# Antibody recognition of an NYN domain-containing protein

The target is an NYN domain-containing protein from Candidatus Lokiarchaeota.

Target sequence: MGQILDKKRMIIFCDHANIFHNIEELKIRINYSKLKEIFSENHHLIGFFIYMGIPDKILPKKRNFLNYLRAQGFIIQPKPIIISPTGIKKQKGVDVFIYKDIVELAEEDTYDKAVLISGDSDFLDVVRKLKELKKEIEIWSFKKSISRSLIEEAGYENVHYIDDILDEIKY

Starting antibody Fv, numbered sequentially along each chain: VH: QVQLVQSGAEVKKPGSSVKVSCKASGYNFTESIIHWVRQAPGQGLEWIGVIYPGSDDIAYNQKFKGRATITADKSTSTAYMELSSLRSEDTAVYYCARRVFTPFAGGNNLNVWGQGTLVTVSS VL: QIQLTQSPSSLSASVGDRVTITCSASSSYGPVYWYQQKPGKAPKAWIYKTSNLESGVPSRFSGSGSGTDYTLTISSLQPEDFATYYCQQNYKESWTFGGGTKVEIK

Here is the predicted structure of the unmutated complex.
């Protein structure tokens, strides 16, 4: 029987682009269920959110992949598209969408620890805000994708690298 | 449309057990977080516990720990609550309620409720 | 352990009256949630995170509060508003409902 009160409650906030660009470049396939298992060890996993851009028309292969992830318990969160003042459509930065979720769920006391899978310096304010709310945060990223400022703000002990676990999560 | 449909009313003798089912319809059962709440006749709402079907993790109100067992079957999208060693004061309507773990609906909002299951414990 | 005290336990008011229901927490554990329940029916989510109305909730309802003291207000009571209202709070997966406030229409 899994007792939530015996373990810290964890939510994973994943910027899919952080993983996708790197695994595509490395020509590898990731076992997402194994990744989830590794991240949630010794924690009660409340949710694993995956934030990604989803176009108006989705190819059947991508739709099947998203359905597979949902069946495995991942929560897909589409990124919004923002129209600039000139009318040109822009994809809104993932940091705004993730920032809102991380902070609001923390204020509701839905978790004790956030795991942010991203290296973008746009998340500096998230780290600062979670410190104010007395919530733990861990940063996971590929080494080449993480900004120095995010490492410094989170602290070296709270930053981990997907590079170091590739042999455990790749097929 | 997300709905929670519970099993029918039950009449039980003291000392026995009851198992109430709560079938979820709609997408993403593993994204649903299912709570159990009861209401004795003329009384208020009392929280029993919660299950996270995606991870099978459970928390109980300490009052019910040892007597209540909450489970889920992902293949049928059904949550269960079993209460053992029944007493007359366990007579109540038992509800399952869902929170959807999305930023748009908030994290702690019990926004979908089952119709309730009356459990009557009498000798 | 969260304790929520609702006041009053019941009230009677006329259509058009302003009604205020209070919910006092034993400690400052964060936002409060409100539910409406009519006789013989399951509760309905009504107000979330202290002040946000659920979809379909009339604008005559409002929620406010901080710290340990929270309120639900109905600015102009209508016949369909008679119900029992519950506040709810959680901390570390310890969920507690208030005792309820029954609103009766004269």
């Amino acid at each position: 029987m899994g007792q939530i009160l015996d373990k810290k409650r964890m939510i994973i906030f994943c910027d899919h682009a952080n993983i996708f660009h790197n695994i595509e470049e490395l020509k590898i396939r990731i076992n997402y269920s194994k990744l989830k298992e590794i991240f949630s060890e010794n924690h009660h996993l409340i949710g694993f959110f995956i934030y990604m851009g989803i176009p108006d028309k989705i190819l059947p292969k991508k739709r099947n992949f998203l359905n597979y992830l949902r069946a495995q318990g991942f929560i897909i969160q589409p990124k919004p598209i923002i129209i600039s003042p000139t009318g040109i459509k822009k994809q809104k930065g993932v940091d705004v969408f993730i920032y809102k979720d991380i902070v609001e769920l923390a204020e509701e006391d839905t978790y004790d620890k956030a795991v942010l899978i991203s290296g973008d310096s746009d998340f500096l304010d998230v780290v600062r805000k979670l410190k104010e709310l007395k919530k733990e945060i861990e940063i996971w990223s590929f080494k080449k994708s993480i900004s120095r400022s995010l490492i410094e703000e989170a602290g070296y002990e709270n930053v981990h690298y997907i590079d170091d676990i590739l042999d455990e999560i790749k097929y | 449309q997300v709905q929670l449909v519970q099993s029918g009313a039950e009449v039980k003798k003291p000392g026995s057990s009851v198992k109430v089912s709560c079938k979820a319809s709609g997408y993403n059962f593993t994204e649903s977080i299912i709570h159990w709440v009861r209401q004795a006749p003329g009384q208020g709402l009392e929280w029993i516990g919660v299950i996270y079907p995606g991870s099978d993790d459970i928390a109980y109100n300490q009052k019910f720990k040892g007597r209540a067992t909450i489970t889920a079957d992902k293949s049928t999208s059904t949550a269960y609550m079993e209460l053992s060693s029944l007493r007359s004061e366990d007579t109540a309507v038992y509800y399952c309620a869902r929170r959807v773990f999305t930023p748009f609906a908030g994290g702690n909002n019990l926004n979908v409720w089952g119709q309730g299951t009356l459990v009557t414990v009498s000798s | 352990q969260i304790q929520l005290t609702q006041s009053p336990s019941s009230l009677s008011a006329s259509v058009g009256d302003r009604v205020t229901i209070t919910c006092s927490a034993s400690s400052s554990y964060g936002p409060v949630y409100w539910y409406q329940q009519k006789p013989g029916k399951a509760p309905k989510a009504w107000i979330y995170k202290t002040s946000n109305l659920e979809s379909g909730v009339p604008s005559r309802f409002s929620g406010s509060g901080s710290g340990t003291d929270y309120t639900l207000t109905i600015s102009s009571l209508q016949p369909e508003d008679f119900a029992t209202y519950y506040c709810q709070q959680n901390y570390k997966e310890s969920w507690t409902f208030g005792g309820g406030t029954k609103v009766e229409i004269k």

All structures and binding outcomes here are computational estimates, and none has been measured.

## Heavy CDR3 and light CDR3

Step 1 makes heavy T102G, removing a side chain that only grazes target Gln77. Predicted binding is improved, and this design becomes the reference, the best so far, on which further mutations are made and judged. The glycine has no steady contact, but neighboring heavy Phe101 gains packing against target Leu105. A more flexible backbone may help the loop settle.

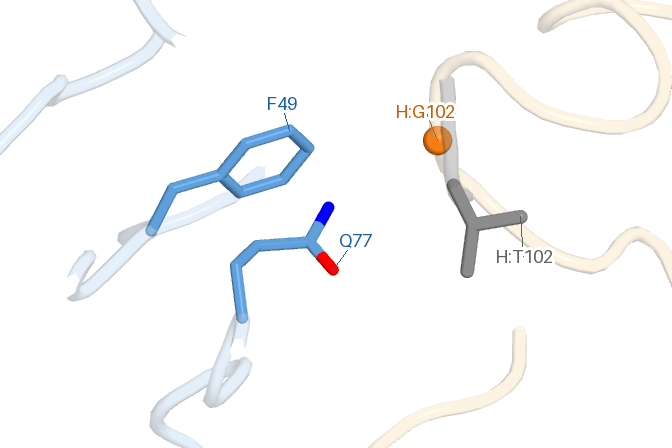
Heavy T102G near target Phe49 and Gln77, with old side chains in gray, new ones in orange and target residues in blue. In every panel, a dashed line is a polar contact in that particular model; some don't hold up in repeat predictions, and the text doesn't count them.

Step 2, heavy G107L, replaces a glycine whose backbone hydrogen-bonds to target Glu108. Predicted binding is greatly reduced, and no reliable pose emerges. Leucine may crowd the site or disfavor the backbone shape that glycine allows.

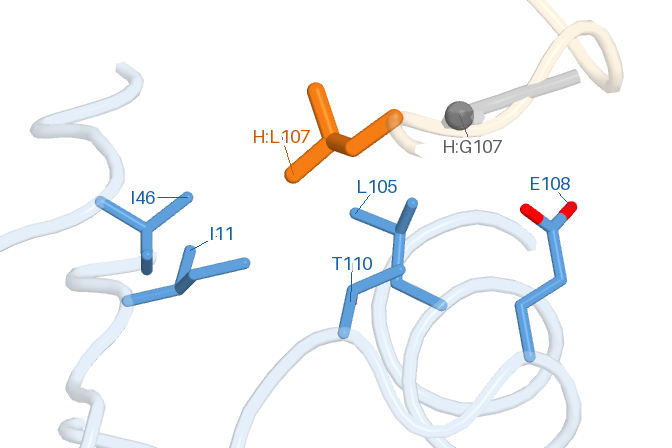
Heavy G107L with target Leu105, Glu108 and Thr110.

In step 3, light E93N changes a glutamate that rests against target Arg9. The mutation is predicted to diminish binding sharply, leaving the pose uncertain. Removing a negative charge beside the arginine may be costly in this particular setting.

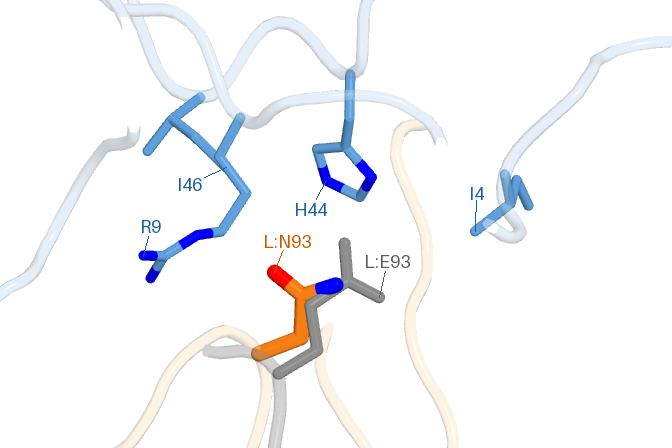
Light E93N, overlaid on the reference pose, near target Arg9, His44 and Ile46.

## The heavy loops and their light-chain neighbors

Step 4 combines heavy D57Y/P103L/F104Q. The aspartate lies against target His44 and hydrogen-bonds to the backbone of target Leu45, the proline skims target Lys100, and the phenylalanine has no steady partner. The combination is predicted to boost binding and becomes the reference.

In a shifted pose, heavy Tyr57 packs against target Arg9, His44 and Ile46. Heavy Leu103 meets target Phe97 and Asp101, with a backbone hydrogen bond to the latter, while heavy Gln104 stays free. Tyrosine offers a broad packing surface, and leucine has the backbone NH that proline lacks. Either could contribute, but neither is tested alone.

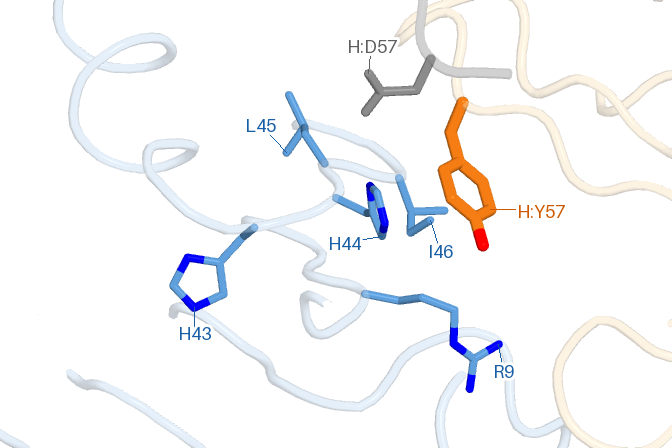
Heavy D57Y with target Arg9, His44, Leu45 and Ile46.

Step 5 joins heavy N28Y/G54L/R99L to light K92H. Heavy Asn28 lies against target Arg70, while heavy Gly54 and Arg99 brush target Gly73 and Thr110, respectively. Light Lys92 contacts target Arg9 and Asp109 and forms a salt bridge with target Asp112. Predicted binding is strongly reduced.

The pose moves, and although heavy Tyr28 and Leu54 add packing, heavy Ser55 loses its hold on target Ile46. Heavy Leu99 finds no partner, and light His92 keeps only the contacts with target Asp109. The new packing may come at the expense of the existing fit.

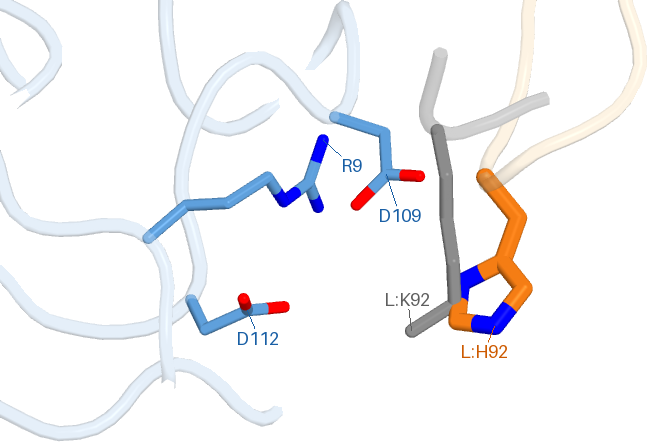
Light K92H with target Arg9, Asp109 and Asp112.

Step 6 is heavy N28Y/T30D/G102H/L103K. Heavy Asn28 and Thr30 sit by target Arg70, heavy Gly102 lightly touches the surface around target Phe49, and heavy Leu103 holds target Phe97 and Asp101. Predicted binding is reduced. Heavy His102 hydrogen-bonds to target Gln77 and Asp101, but heavy Lys103 makes no steady contact, and heavy Phe101 loses target Ile11 and Gly47. The added polar bonds apparently do not repay these losses.

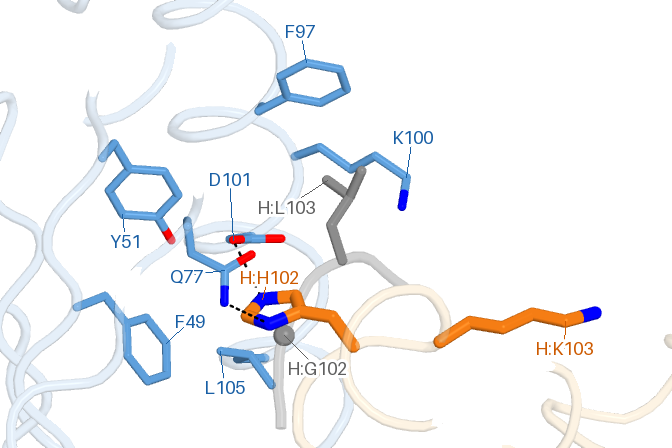
Heavy G102H/L103K with target Phe49, Gln77, Phe97 and Asp101.

Step 7 makes heavy N28E alone, where the asparagine leans on target Arg70. Predicted binding is essentially unchanged, so the reference stands. The glutamate keeps the packing and adds a salt bridge to that arginine, perhaps worth little because water competes for both charges.

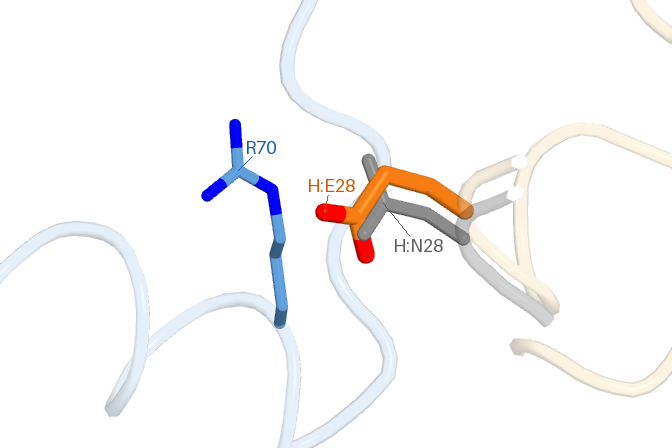
Heavy N28E beside target Arg70.

Step 8 pairs heavy F101Y/G102A with light E93A. Heavy Phe101 nestles among target Ile11, Ile46, Gly47, Phe49, Ile75 and Leu105, heavy Gly102 skirts that patch, and light Glu93 forms a salt bridge with target Arg9. The set is predicted to diminish binding severely, with no dependable pose. A hydroxyl in a nonpolar pocket, a stiffer loop and the lost charge pair are all possible causes.

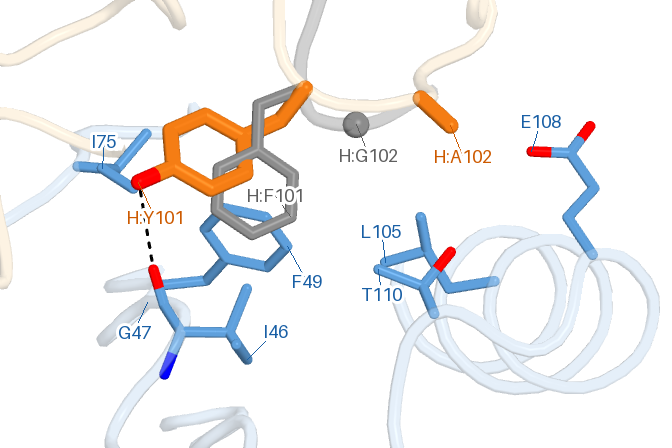
Heavy F101Y/G102A with target Ile46, Phe49, Ile75 and Leu105.

## Around the target's acidic helix

Step 9 introduces heavy S55G/L103F/G107A and light Y33R. Heavy Ser55 hydrogen-bonds to the backbone of target Leu45 and Ile46, and heavy Leu103 engages target Phe97 and Asp101. Heavy Gly107 and light Tyr33 just reach target Glu108. Predicted binding is much reduced.

Light Arg33 forms a salt bridge with target Glu108, but light Lys49 trades that partner for target Glu104, and light Glu93 loses its bridge to target Arg9. Heavy Phe103 still packs well, whereas heavy Gly55 cannot make the serine's hydrogen bonds, a plausible part of the cost.

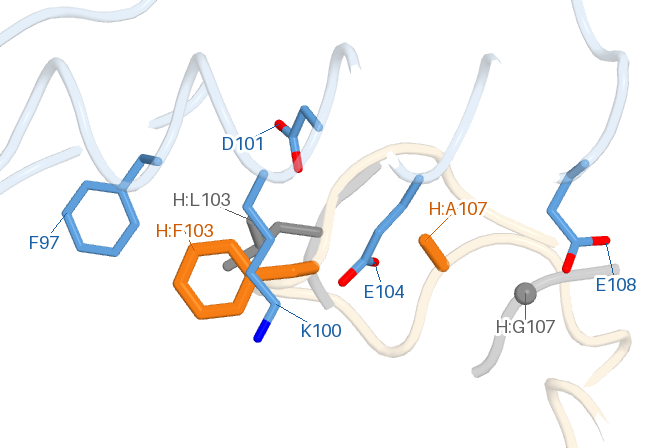
Heavy L103F/G107A with target Phe97, Lys100, Asp101, Glu104 and Glu108.

Step 10 brings together heavy E31D/A105S and light G30N/E93N. Heavy Glu31 grazes target Arg70, Ile75 and Ile76, heavy Ala105 and light Gly30 lack steady contacts, and light Glu93 pairs with target Arg9. Predicted binding is greatly improved, and all four mutations enter the reference.

Light Asn93 hydrogen-bonds to target Arg9 and the backbone of target Thr110, while the other new residues touch little or nothing. Light Lys49 gains a salt bridge to target Glu104. Light Lys92 loses its bridge to target Asp112 but also its close charge repulsion with target Arg9. Since light E93N alone sharply reduces predicted binding in step 3, its effect seems to depend on the accompanying mutations or those retained from step 4.

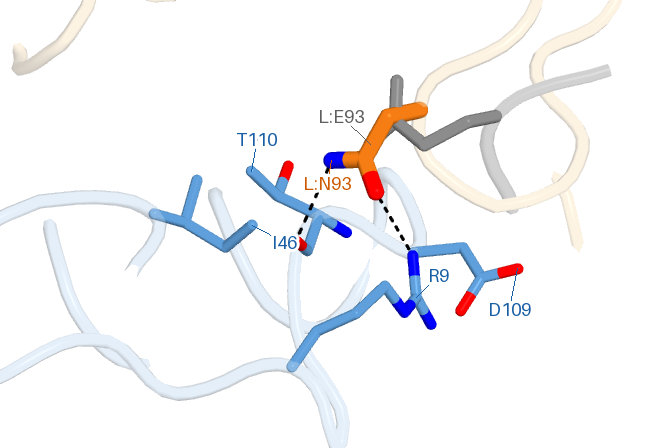
Light E93N with target Arg9, Asp109 and Thr110.

## The hydrophobic pocket and its rim

Step 11 makes heavy D31G/G54D/F101Y with light Y33W. Heavy Asp31 and Gly54 brush the stretch from target Gln72 to Ile76, heavy Phe101 fills the nonpolar pocket, and light Tyr33 hydrogen-bonds to target Glu108. A large reduction in binding is predicted.

The pose shifts, and heavy Tyr101 hydrogen-bonds to the backbone of target Ile46 while giving up target Ile11, Gly47, Ile75 and Leu105. Light Trp33 merely packs against target Glu108. Satisfying the new hydroxyl at heavy position 101 may draw the ring out of its seat.

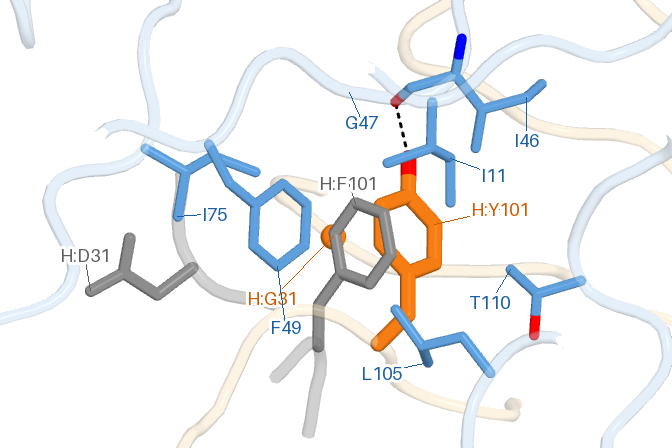
Heavy D31G/F101Y with target Ile11, Ile46, Phe49, Ile75 and Leu105.

In step 12, heavy G54N/G102W and light N90K alter residues in faint contact with the target, near its Gly73, Phe49 and Glu108, respectively. Predicted binding is sharply reduced. Heavy Asn54 bonds to the backbone of target Ile46 and heavy Trp102 lies against target Phe49, but heavy Ser55 loses its packing and light Lys90 remains marginal. Replacing both glycines may distort the loops.

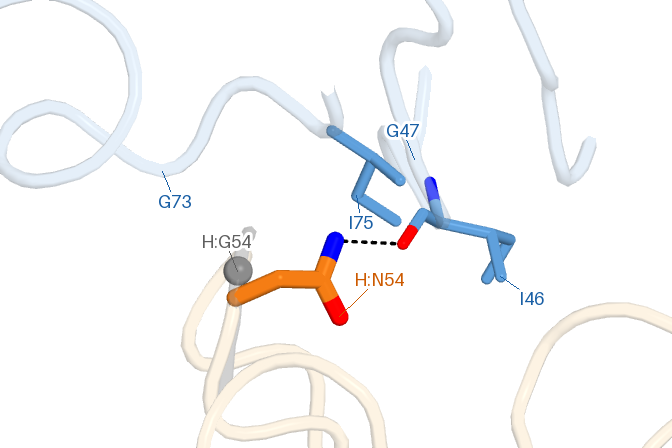
Heavy G54N with target Ile46, Gly47, Gly73 and Ile75.

Step 13, heavy G54V, changes only the glycine that skims target Gln72 and Gly73. Predicted binding stays about the same, and the mutation is not kept. The valine packs against target Gly73 and Ile75 while heavy Ser55 loses packing with target Leu45, so gain and loss may cancel.

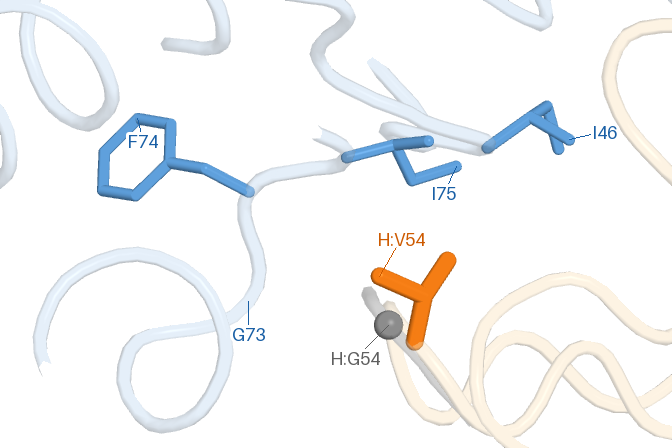
Heavy G54V with target Ile46, Gly73, Phe74 and Ile75.

Step 14 is heavy N28I, at an asparagine that now scarcely reaches target Arg70. With predicted binding effectively unchanged, the reference is retained. Isoleucine packs against the arginine, but as in step 7, a closer contact here appears to add little.

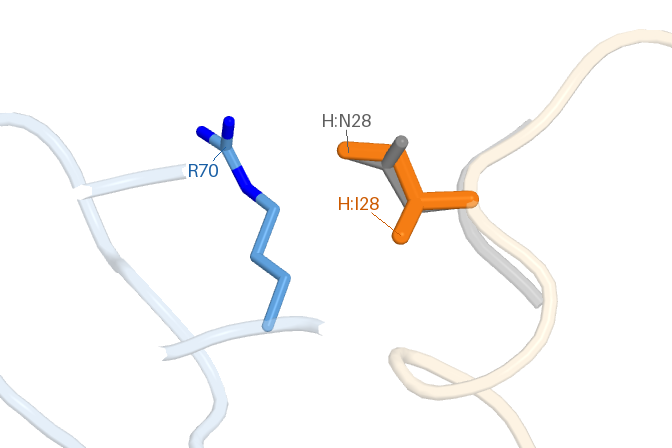
Heavy N28I beside target Arg70.

Step 15 combines heavy S55T/F101N with light K49L/N90R. Heavy Ser55 grips target Leu45 and Ile46, and heavy Phe101 occupies the pocket. Light Lys49 bridges target Glu104 and Glu108, and light Asn90 grazes the latter. These mutations are predicted to diminish binding greatly, and the complex cannot be placed with confidence. A polar amide facing nonpolar residues and a leucine facing two acids are both likely mismatches.

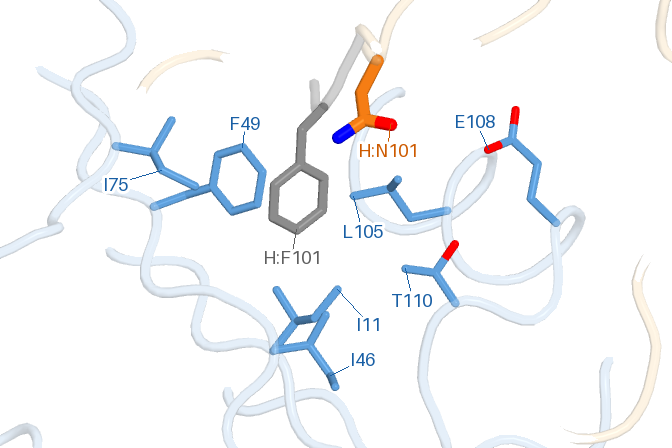
Heavy F101N, overlaid on the reference pose, with target Ile11, Ile46, Phe49, Ile75 and Leu105.

Step 16 makes heavy Y52L/G54K/F101T/L103I. The tyrosine rests on target Ile46 and Thr110, the glycine lies near target Gly73, the phenylalanine sits in the pocket, and the leucine meets target Lys100 and Asp101. Predicted binding is severely reduced, without a trustworthy pose. Threonine is probably too small and polar for the pocket, although the other mutations may share the blame.

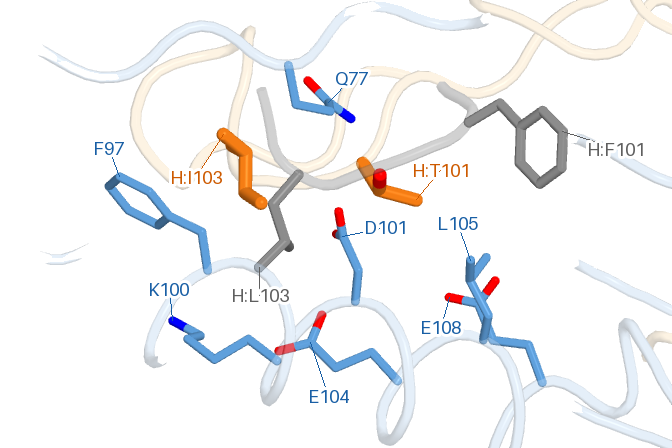
Heavy F101T/L103I, overlaid on the reference pose, with target Phe97, Lys100, Asp101 and Leu105.

## The assembled interface

The best design is that of step 10, with predicted binding greatly improved over the start. It carries heavy E31D/D57Y/T102G/P103L/F104Q/A105S and light G30N/E93N.

Final sequence: VH: QVQLVQSGAEVKKPGSSVKVSCKASGYNFTDSIIHWVRQAPGQGLEWIGVIYPGSDYIAYNQKFKGRATITADKSTSTAYMELSSLRSEDTAVYYCARRVFGLQSGGNNLNVWGQGTLVTVSS VL: QIQLTQSPSSLSASVGDRVTITCSASSSYNPVYWYQQKPGKAPKAWIYKTSNLESGVPSRFSGSGSGTDYTLTISSLQPEDFATYYCQQNYKNSWTFGGGTKVEIK

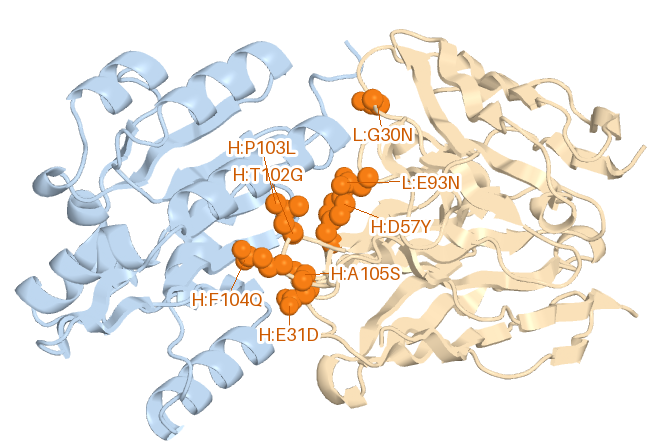
The whole final complex, with the target in pale blue, the binder in pale orange and side chains that differ from the start as orange spheres.

The predictions favor a nonpolar aromatic ring, heavy Phe101, among target Ile11, Ile46, Phe49, Ile75 and Leu105. It is followed by flexible heavy Gly102 and by heavy Leu103, which packs against target Lys100 and Asp101 and bonds to the latter through its backbone. Nearby, heavy Tyr52 and Tyr57 supply aromatic packing around target Ile46, and small, polar heavy Ser55 bonds to the target backbone.

On the light chain, the favored contacts are mostly polar. Light Lys49 offers a positive charge to target Glu104 and Glu108, and light Tyr33 hydrogen-bonds to the latter. The backbone of light Lys92 bonds to target Asp109, and in this background light Asn93 bonds to target Arg9 and Thr110.

The predictions argue against a bulky residue at heavy position 107. They also disfavor replacing heavy Phe101, Gly102 or Ser55, though that evidence comes from combined mutations. Extra contacts at heavy positions 28 and 54 bring no clear predicted gain, and new hydrogen bonds or salt bridges are unlikely to help if they displace the existing fit.